The target is a glycohydrolase toxin TNT-related protein from Streptococcus salivarius.

Target sequence: MSLKENDNSIIPTGFSDKDGNIVRESSFLDDEGNIDWDKFAPFGGFVCNDDGPVIKIIKITKYGSVDRYGKTPFGRYVCPVINNNYYSYEQRSLPYSFETVKHFIYNVHDNYDCPEEIKNAIFKKYNIENYEDLLECQEGTVAEAFNQCGGATQIKLKISVIDYVTLGIMELSNNENKYI

Starting minibinder: GDDDGDDDFSEEEEEELEEFQEAFEAIWEAMERVLKRIANNPDPADELKELKELKKDYFKLYLEYIEVYKKLR

Predicted starting complex, target first:
């Protein structure tokens, strides 16, 4: 018997996608080894009605703090941190084995804190012309997906988290918020 | 929720961008460790200086990344 025929013997908590993410079930992966977001969590994973995802436009500065679970701090989806409490992992409907992801927390600021050339590079990357456009993101409720219950509030950011951090609009926080 | 959509890059171009992603991850991990030390230190002057240097290294890396990104676009 080869290790290829019994891939669970090497990764006891899940299955690897092509990028090294560990997911809880092999059925979450498509034939190319990518997480099948369109099948399991369409429309960004937001709760939908007959007209599509139920979202509203907000400014990210509505919240003083946001968080994310993932292998990396890169990405465009976060949840608000409210009264120093986090949504549970299961409320986020993520496919990853919990033990394989990190928890990132960010403070949100209503200003830049970066060199001008960095700001210009990011504005050009996203074809953004002004600060107010940067702050507009989509907020909605996470749908049930990946055998997780959903129900968290999630925010789809205008630009990636790493780019907000680069601008100084988000700042990585040490984890002073404890699970309660 | 999912990560941002990717541009249509070749496998070789994706490998080059992946090297930058790995470098960003290393700097992020260093900043996380420094932030943890700041939280546990009532007088974190050395840690704040270290964080400032990490941010400087980060901005250098970001400018290198964006130059490569622009060439690949």
């Amino acid at each position: 018997m080869s290790l290829k025929e019994n891939d669970n013997s090497i990764i006891p908590t899940g299955f690897s996608d092509k990028d090294g993410n560990i997911v809880r079930e092999s059925s979450f992966l498509d034939d190319e080894g990518n997480i099948d977001w369109d099948k399991f969590a369409p429309f960004g994973g937001f709760v939908c009605n007959d007209d599509g995802p139920v979202i509203k436009i907000i400014k990210i500065t509505k919240y003083g703090s946001v968080d994310r679970y993932g292998k990396t701090p890169f990405g465009r989806y976060v949840c608000p941190v409210i009264n120093n409490n986090y949504y549970s992992y299961e409320q986020r409907s993520l496919p990853y084995s919990f033990e394989t992801v990190k928890h990132f927390i960010y403070n949100v600021h209503d200003n830049y804190d970066c060199p001008e050339e960095i700001k210009n590079a990011i504005f050009k990357k996203y074809n953004i012309e002004n600060y107010e456009d940067l702050l507009e993101c989509q907020e909605g409720t996470v749908a049930e997906a990946f055998n997780q219950c959903g129900g968290a509030t999630q925010i789809k950011l205008k630009i990636s988290v790493i780019d907000y951090v680069t601008l100084g609009i988000m700042e990585l926080s040490n984890n002073e918020n404890k699970y309660i | 929720g999912d990560d941002d959509g990717d541009d249509d890059f070749s496998e070789e171009e994706e490998e080059e961008l992946e090297e930058f992603q790995e470098a960003f991850e290393a700097i992020w991990e260093a900043m996380e460790r420094v932030l943890k030390r700041i939280a546990n230190n009532p007088d974190p002057a050395d840690e704040l200086k270290e964080l400032k240097e990490l941010k400087k290294d980060y901005f250098k890396l970001y400018l290198e990344y964006i130059e490569v990104y622009k060439k690949l676009r």

All structures and outcomes here are computed by a structural model, so they are plausible but untested.

## Mutant 1: Gly1Asn

Q: Gly1, at the tip of the binder's opening loop, only grazes the target's Trp37, Gly44, Tyr77, Leu94 and Gln154. Would Gly1Asn be predicted to bind better or worse than the starting design?

A: Neither; about the same. Asn1 rests against Trp37, Gly44 and Tyr77, and its backbone hydrogen-bonds to Gln154. Contacts at a flexible chain end probably count for little. The starting design remains the current lead.

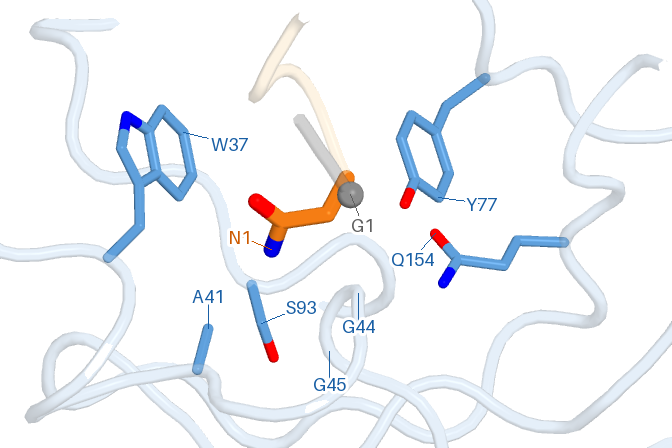
Gly1Asn near the target's Trp37, Gly44, Tyr77 and Gln154, with the old side chain gray, the new one orange and target residues blue. Throughout, dashed lines are the polar contacts of just the one model drawn; the text follows the consensus of the predictions, so the two can differ.

## Mutant 2: Leu63Tyr

Q: Leu63, in the binder's second helix, lies against the target's Glu117 and Ile118. What is the predicted effect of Leu63Tyr?

A: Neutral: modelled binding is essentially unaltered. Tyrosine keeps both contacts and hydrogen-bonds to Glu117, but that bond may be worth little more than the bonds to water it replaces. Leu63 stays.

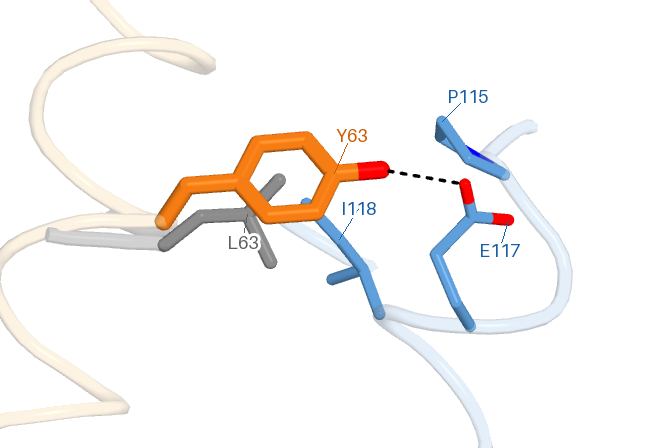
Leu63Tyr beside the target's Glu117 and Ile118.

## Mutant 3: Tyr65Thr

Q: Tyr65, also in the second helix, hydrogen-bonds to the target's Lys125. Is Tyr65Thr predicted to strengthen or weaken binding?

A: It is predicted to weaken it, and the model cannot place the binder with confidence. Threonine has a hydroxyl too, but is probably too short to reach Lys125, and it suits a helix less well. Tyr65 stays.

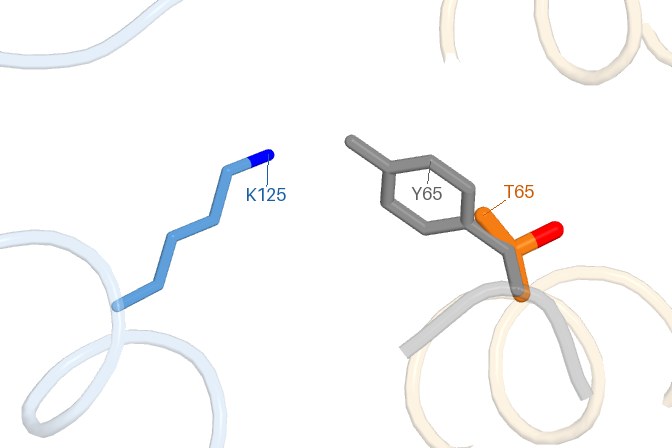
Tyr65Thr with the target's Lys125.

## Mutant 4: Tyr58Ala

Q: The binder's Tyr58, in the second helix, sits against the target's Ile162 and Thr166, hydrogen-bonding to Thr166 and the Ile162 backbone. Should Tyr58Ala bind more tightly or more loosely than the current lead?

A: More loosely, the model predicts, and no reliable arrangement of the complex emerges. Alanine has neither the ring nor the hydroxyl, so the binder likely loses an anchor on this target helix. Tyr58 is kept.

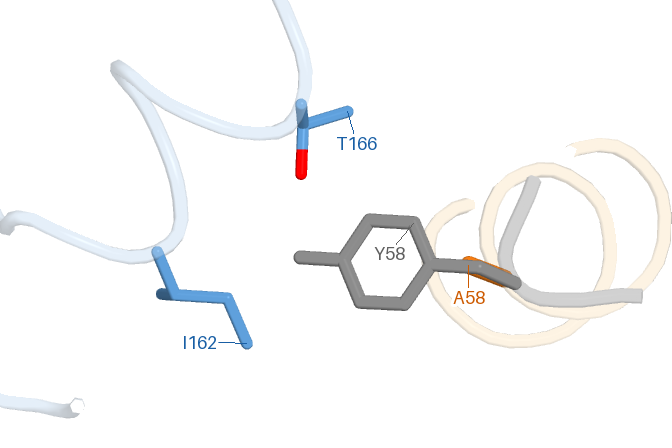
Tyr58Ala with the target's Ile162 and Thr166.

## Mutant 5: Asp3Tyr

Q: Asp3, in the binder's opening loop, brushes the target's Gly75 and Arg76. Would Asp3Tyr be expected to bind better or worse?

A: Predicted binding is about the same. Tyrosine only skims Arg76 and Tyr77, apparently finding no pocket for its ring. The change is dropped.

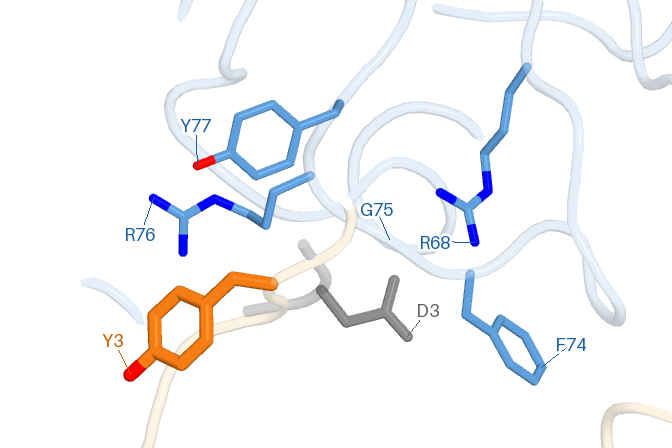
Asp3Tyr near the target's Gly75, Arg76 and Tyr77.

## Mutant 6: Glu25Met

Q: Glu25, in the binder's first helix, leans on Thr72 and Phe74 in a target loop. How does Glu25Met affect modelled binding?

A: Favourably: predicted binding improves. Met25 contacts Thr72, Pro73 and, on a nearby strand, Phe104, while the binder's Phe24 picks up the target's Ile162. A long, flexible, nonpolar side chain probably suits this patch better than a charged one that prefers water. This mutant becomes the current lead.

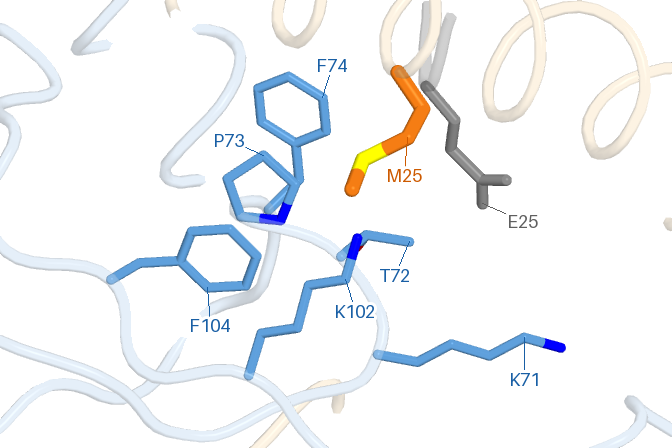
Glu25Met among the target's Thr72, Pro73, Phe74 and Phe104.

## Mutant 7: Lys70Arg

Q: Lys70, late in the binder's second helix, is close to another positive charge, the target's Lys124. Does the model expect Lys70Arg to strengthen or weaken binding?

A: Neither; predicted binding holds about level. Arginine settles against Lys124 but is still positive, so any repulsion presumably remains. Lys70 stays.

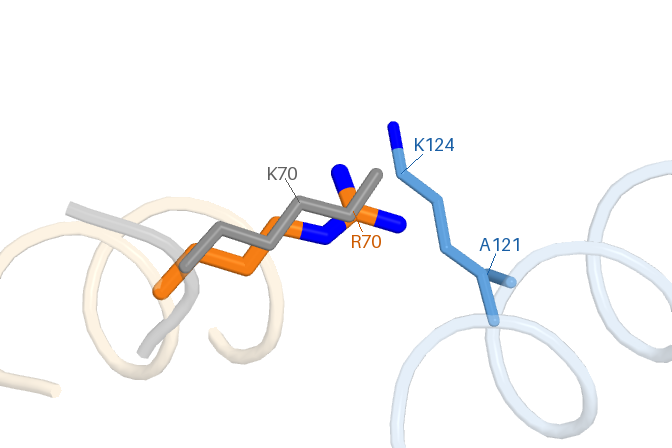
Lys70Arg near the target's Ala121 and Lys124.

## Mutant 8: Phe24Gly

Q: Phe24, in the binder's first helix, touches both Phe74 and Ile162 of the target. Is Phe24Gly expected to bind more tightly or more loosely?

A: More loosely, in the prediction. Gly24 makes no lasting contact, and a new salt bridge from the binder's Lys55 to the target's Asp113 does not compensate. The ring probably fills a nonpolar space that glycine leaves empty. Phe24 is kept.

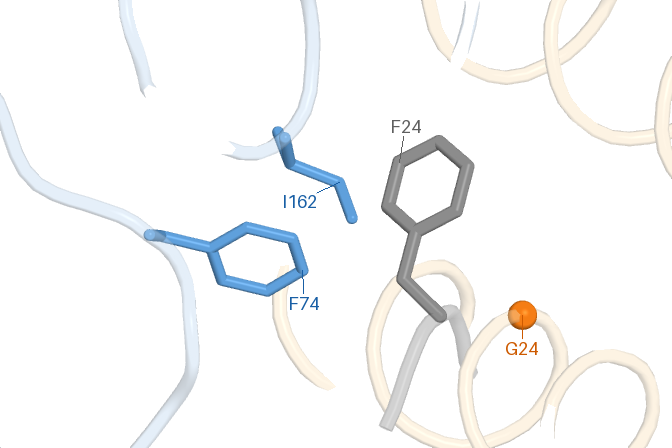
Phe24Gly with the target's Phe74 and Ile162.

## Mutant 9: Phe24Glu

Q: With the binder's Phe24 still against the target's Phe74 and Ile162, would Phe24Glu be predicted to bind better or worse than the current lead?

A: Far worse, and the binder's modelled position becomes uncertain. Glutamate, like glycine, gives up the ring, but it also brings a charge among nonpolar neighbours, which may explain the larger loss. The change is discarded.

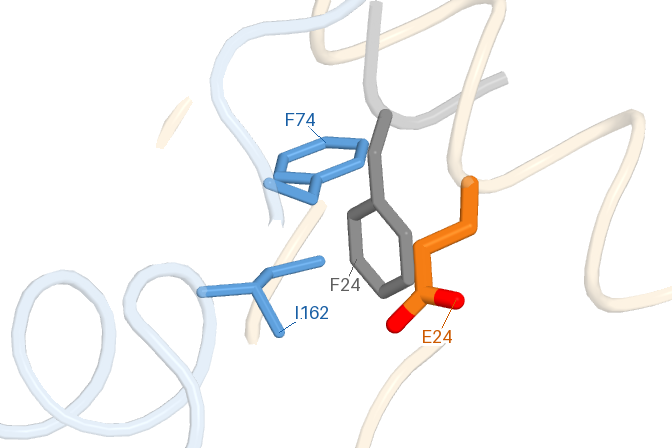
Phe24Glu with the target's Phe74 and Ile162.

## Mutant 10: Phe59Val

Q: Phe59, in the binder's second helix, covers the target's Cys114, Pro115, Ile118 and Thr166. What does Phe59Val do to predicted binding?

A: The effect is unfavourable: modelled binding suffers. Valine reaches only Ile118. Being hydrophobic is apparently not enough here; the side chain also needs the size to span the patch. Phe59 stays.

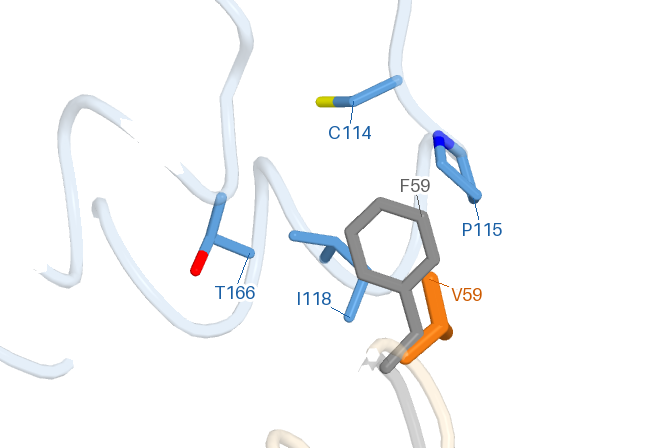
Phe59Val with the target's Cys114, Pro115, Ile118 and Thr166.

## Mutant 11: Gln21Gly

Q: Gln21, in the binder's first helix, touched the target's Phe74 at the start but has no consistent contact in the current lead. Is Gln21Gly predicted to strengthen or weaken binding?

A: It is predicted to strengthen it greatly. Gly21 only grazes Pro73 and Phe74, but the binder shifts on the target. Its Phe24 trades Phe74 for Pro73, Met25 gains Lys102, Trp28 gains Phe104, and Lys70 no longer sits near Lys124. Removing the side chain may let the helix settle closer to the target loop, a benefit that seems to outweigh glycine's usual cost in a helix. Glu25Met + Gln21Gly is now the current lead.

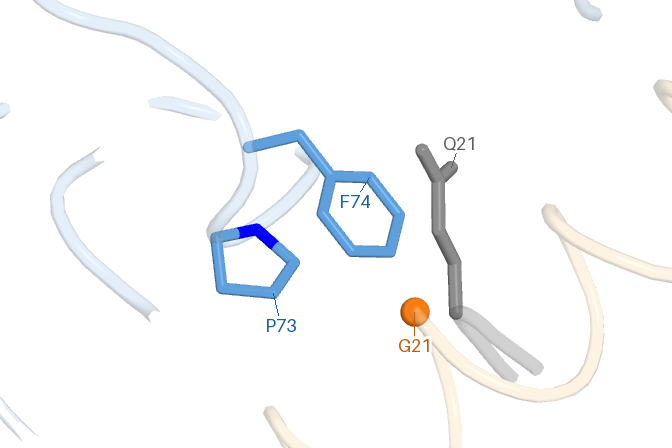
Gln21Gly beside the target's Pro73 and Phe74.

## Mutant 12: Glu18Leu

Q: Glu18, in the binder's first helix, forms a salt bridge with the target's Lys71. Should Glu18Leu bind more tightly or more loosely?

A: Neither; it is predicted to bind about as well. Leucine gives up the salt bridge and rests against the target's Asp19. The charge pair may be too exposed to water to matter much. Glu18 stays.

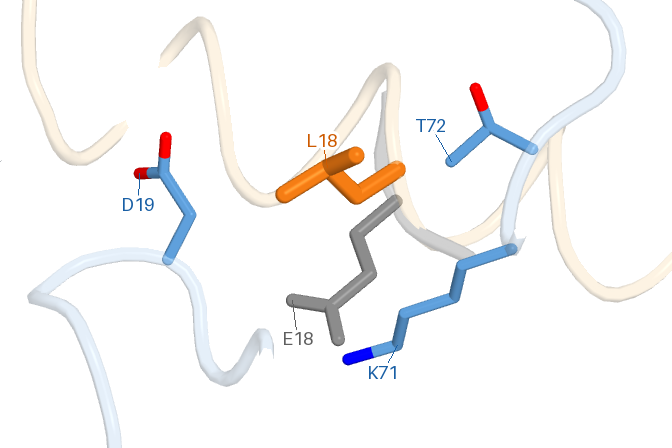
Glu18Leu near the target's Asp19 and Lys71.

## Mutant 13: Tyr69Trp

Q: Tyr69, near the end of the binder's second helix, lies along the target's Lys125. Would Tyr69Trp be expected to bind better or worse?

A: About the same, the model says. Tryptophan lies along the same lysine, and its larger ring appears to find nothing more to hold. Tyr69 is kept.

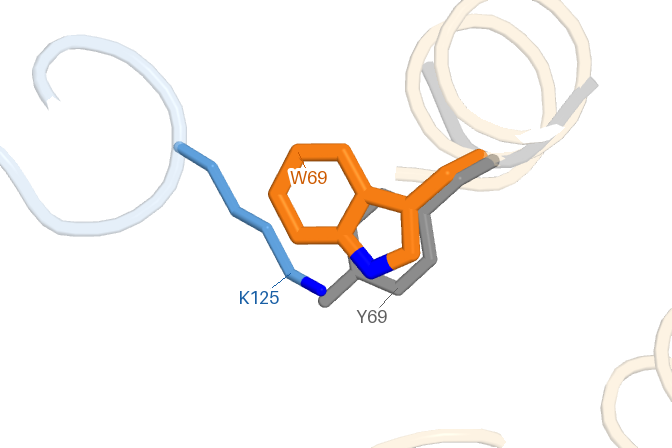
Tyr69Trp beside the target's Lys125.

## Mutant 14: Asp3Glu

Q: In the current lead, the binder's Asp3 lightly touches the target loop and strand from Phe74 to Tyr77. What is the computed effect of Asp3Glu?

A: Neutral: predicted binding hardly moves. The longer side chain meets the target's Trp37. With aspartate, tyrosine and glutamate faring alike, this loop position seems to contribute little. Asp3 stays.

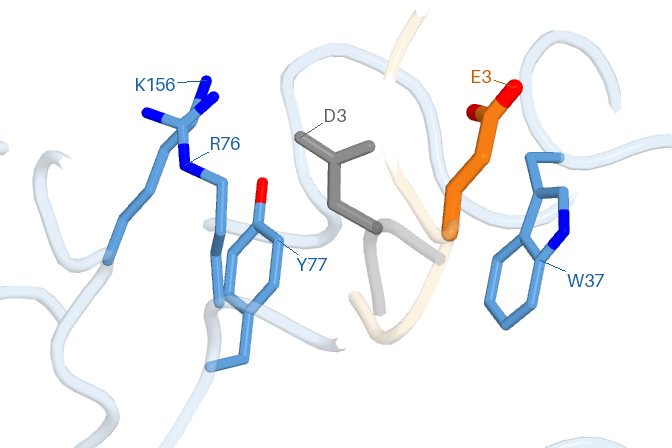
Asp3Glu near the target's Trp37, Arg76 and Tyr77.

## Mutant 15: Met25Ala

Q: The binder's Met25 now nestles among the target's Lys71, Thr72, Pro73, Lys102 and Phe104. Is Met25Ala predicted to strengthen or weaken binding?

A: It is predicted to weaken it sharply. Alanine only brushes Pro73. The binder's Glu29 and Glu32 lose Phe104, and its Phe24 slips from Pro73 back to Phe74. Methionine's earlier advantage therefore probably comes from filling this space as well as from removing a charge. Met25 stays.

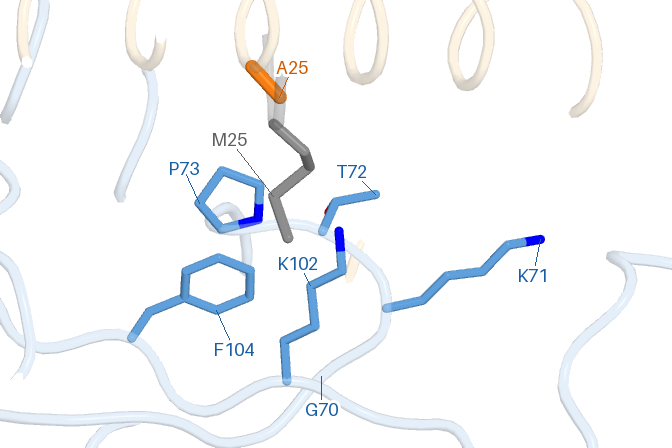
Met25Ala among the target's Lys71, Thr72, Pro73, Lys102 and Phe104.

## The final design

The best design is Gln21Gly + Glu25Met. It is predicted to bind far better than the starting design, and its interface is modelled with confidence.

Final sequence: GDDDGDDDFSEEEEEELEEFGEAFMAIWEAMERVLKRIANNPDPADELKELKELKKDYFKLYLEYIEVYKKLR

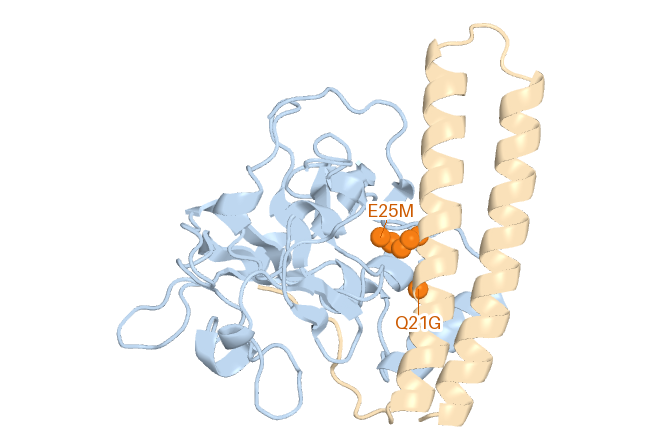
The final complex, with the target pale blue, the binder pale orange and the changed positions as orange spheres.

## What this target wants

On the binder's first helix, the predictions favor large nonpolar side chains: Phe24 against the target's Pro73 and Ile162, and Met25 between the Pro73 loop and Phe104. Next to them, position 21 does better with glycine than glutamine, probably because it leaves room. The binder's Trp28 also makes broad contact, including Pro73, Phe104, Ile162 and Leu172, though it was never varied.

On the second helix, they favor aromatic residues with reach. Tyr58 supplies a ring and hydrogen bonds at the target's Ile162 and Thr166, Phe59 spans Cys114, Pro115, Ile118 and Thr166, and Tyr65 hydrogen-bonds to Lys125. The binder's Tyr62, also untested, touches Ile118 and Ile122 and hydrogen-bonds to Asp163.

The predictions argue against shrinking binder positions 24, 25, 58, 59 or 65, and against a negative charge at 24 or 25. The changes tried at 1, 3, 18, 63, 69 and 70 make little predicted difference, even when they add a hydrogen bond or remove a salt bridge. A close fit over the target's nonpolar patches appears to matter most.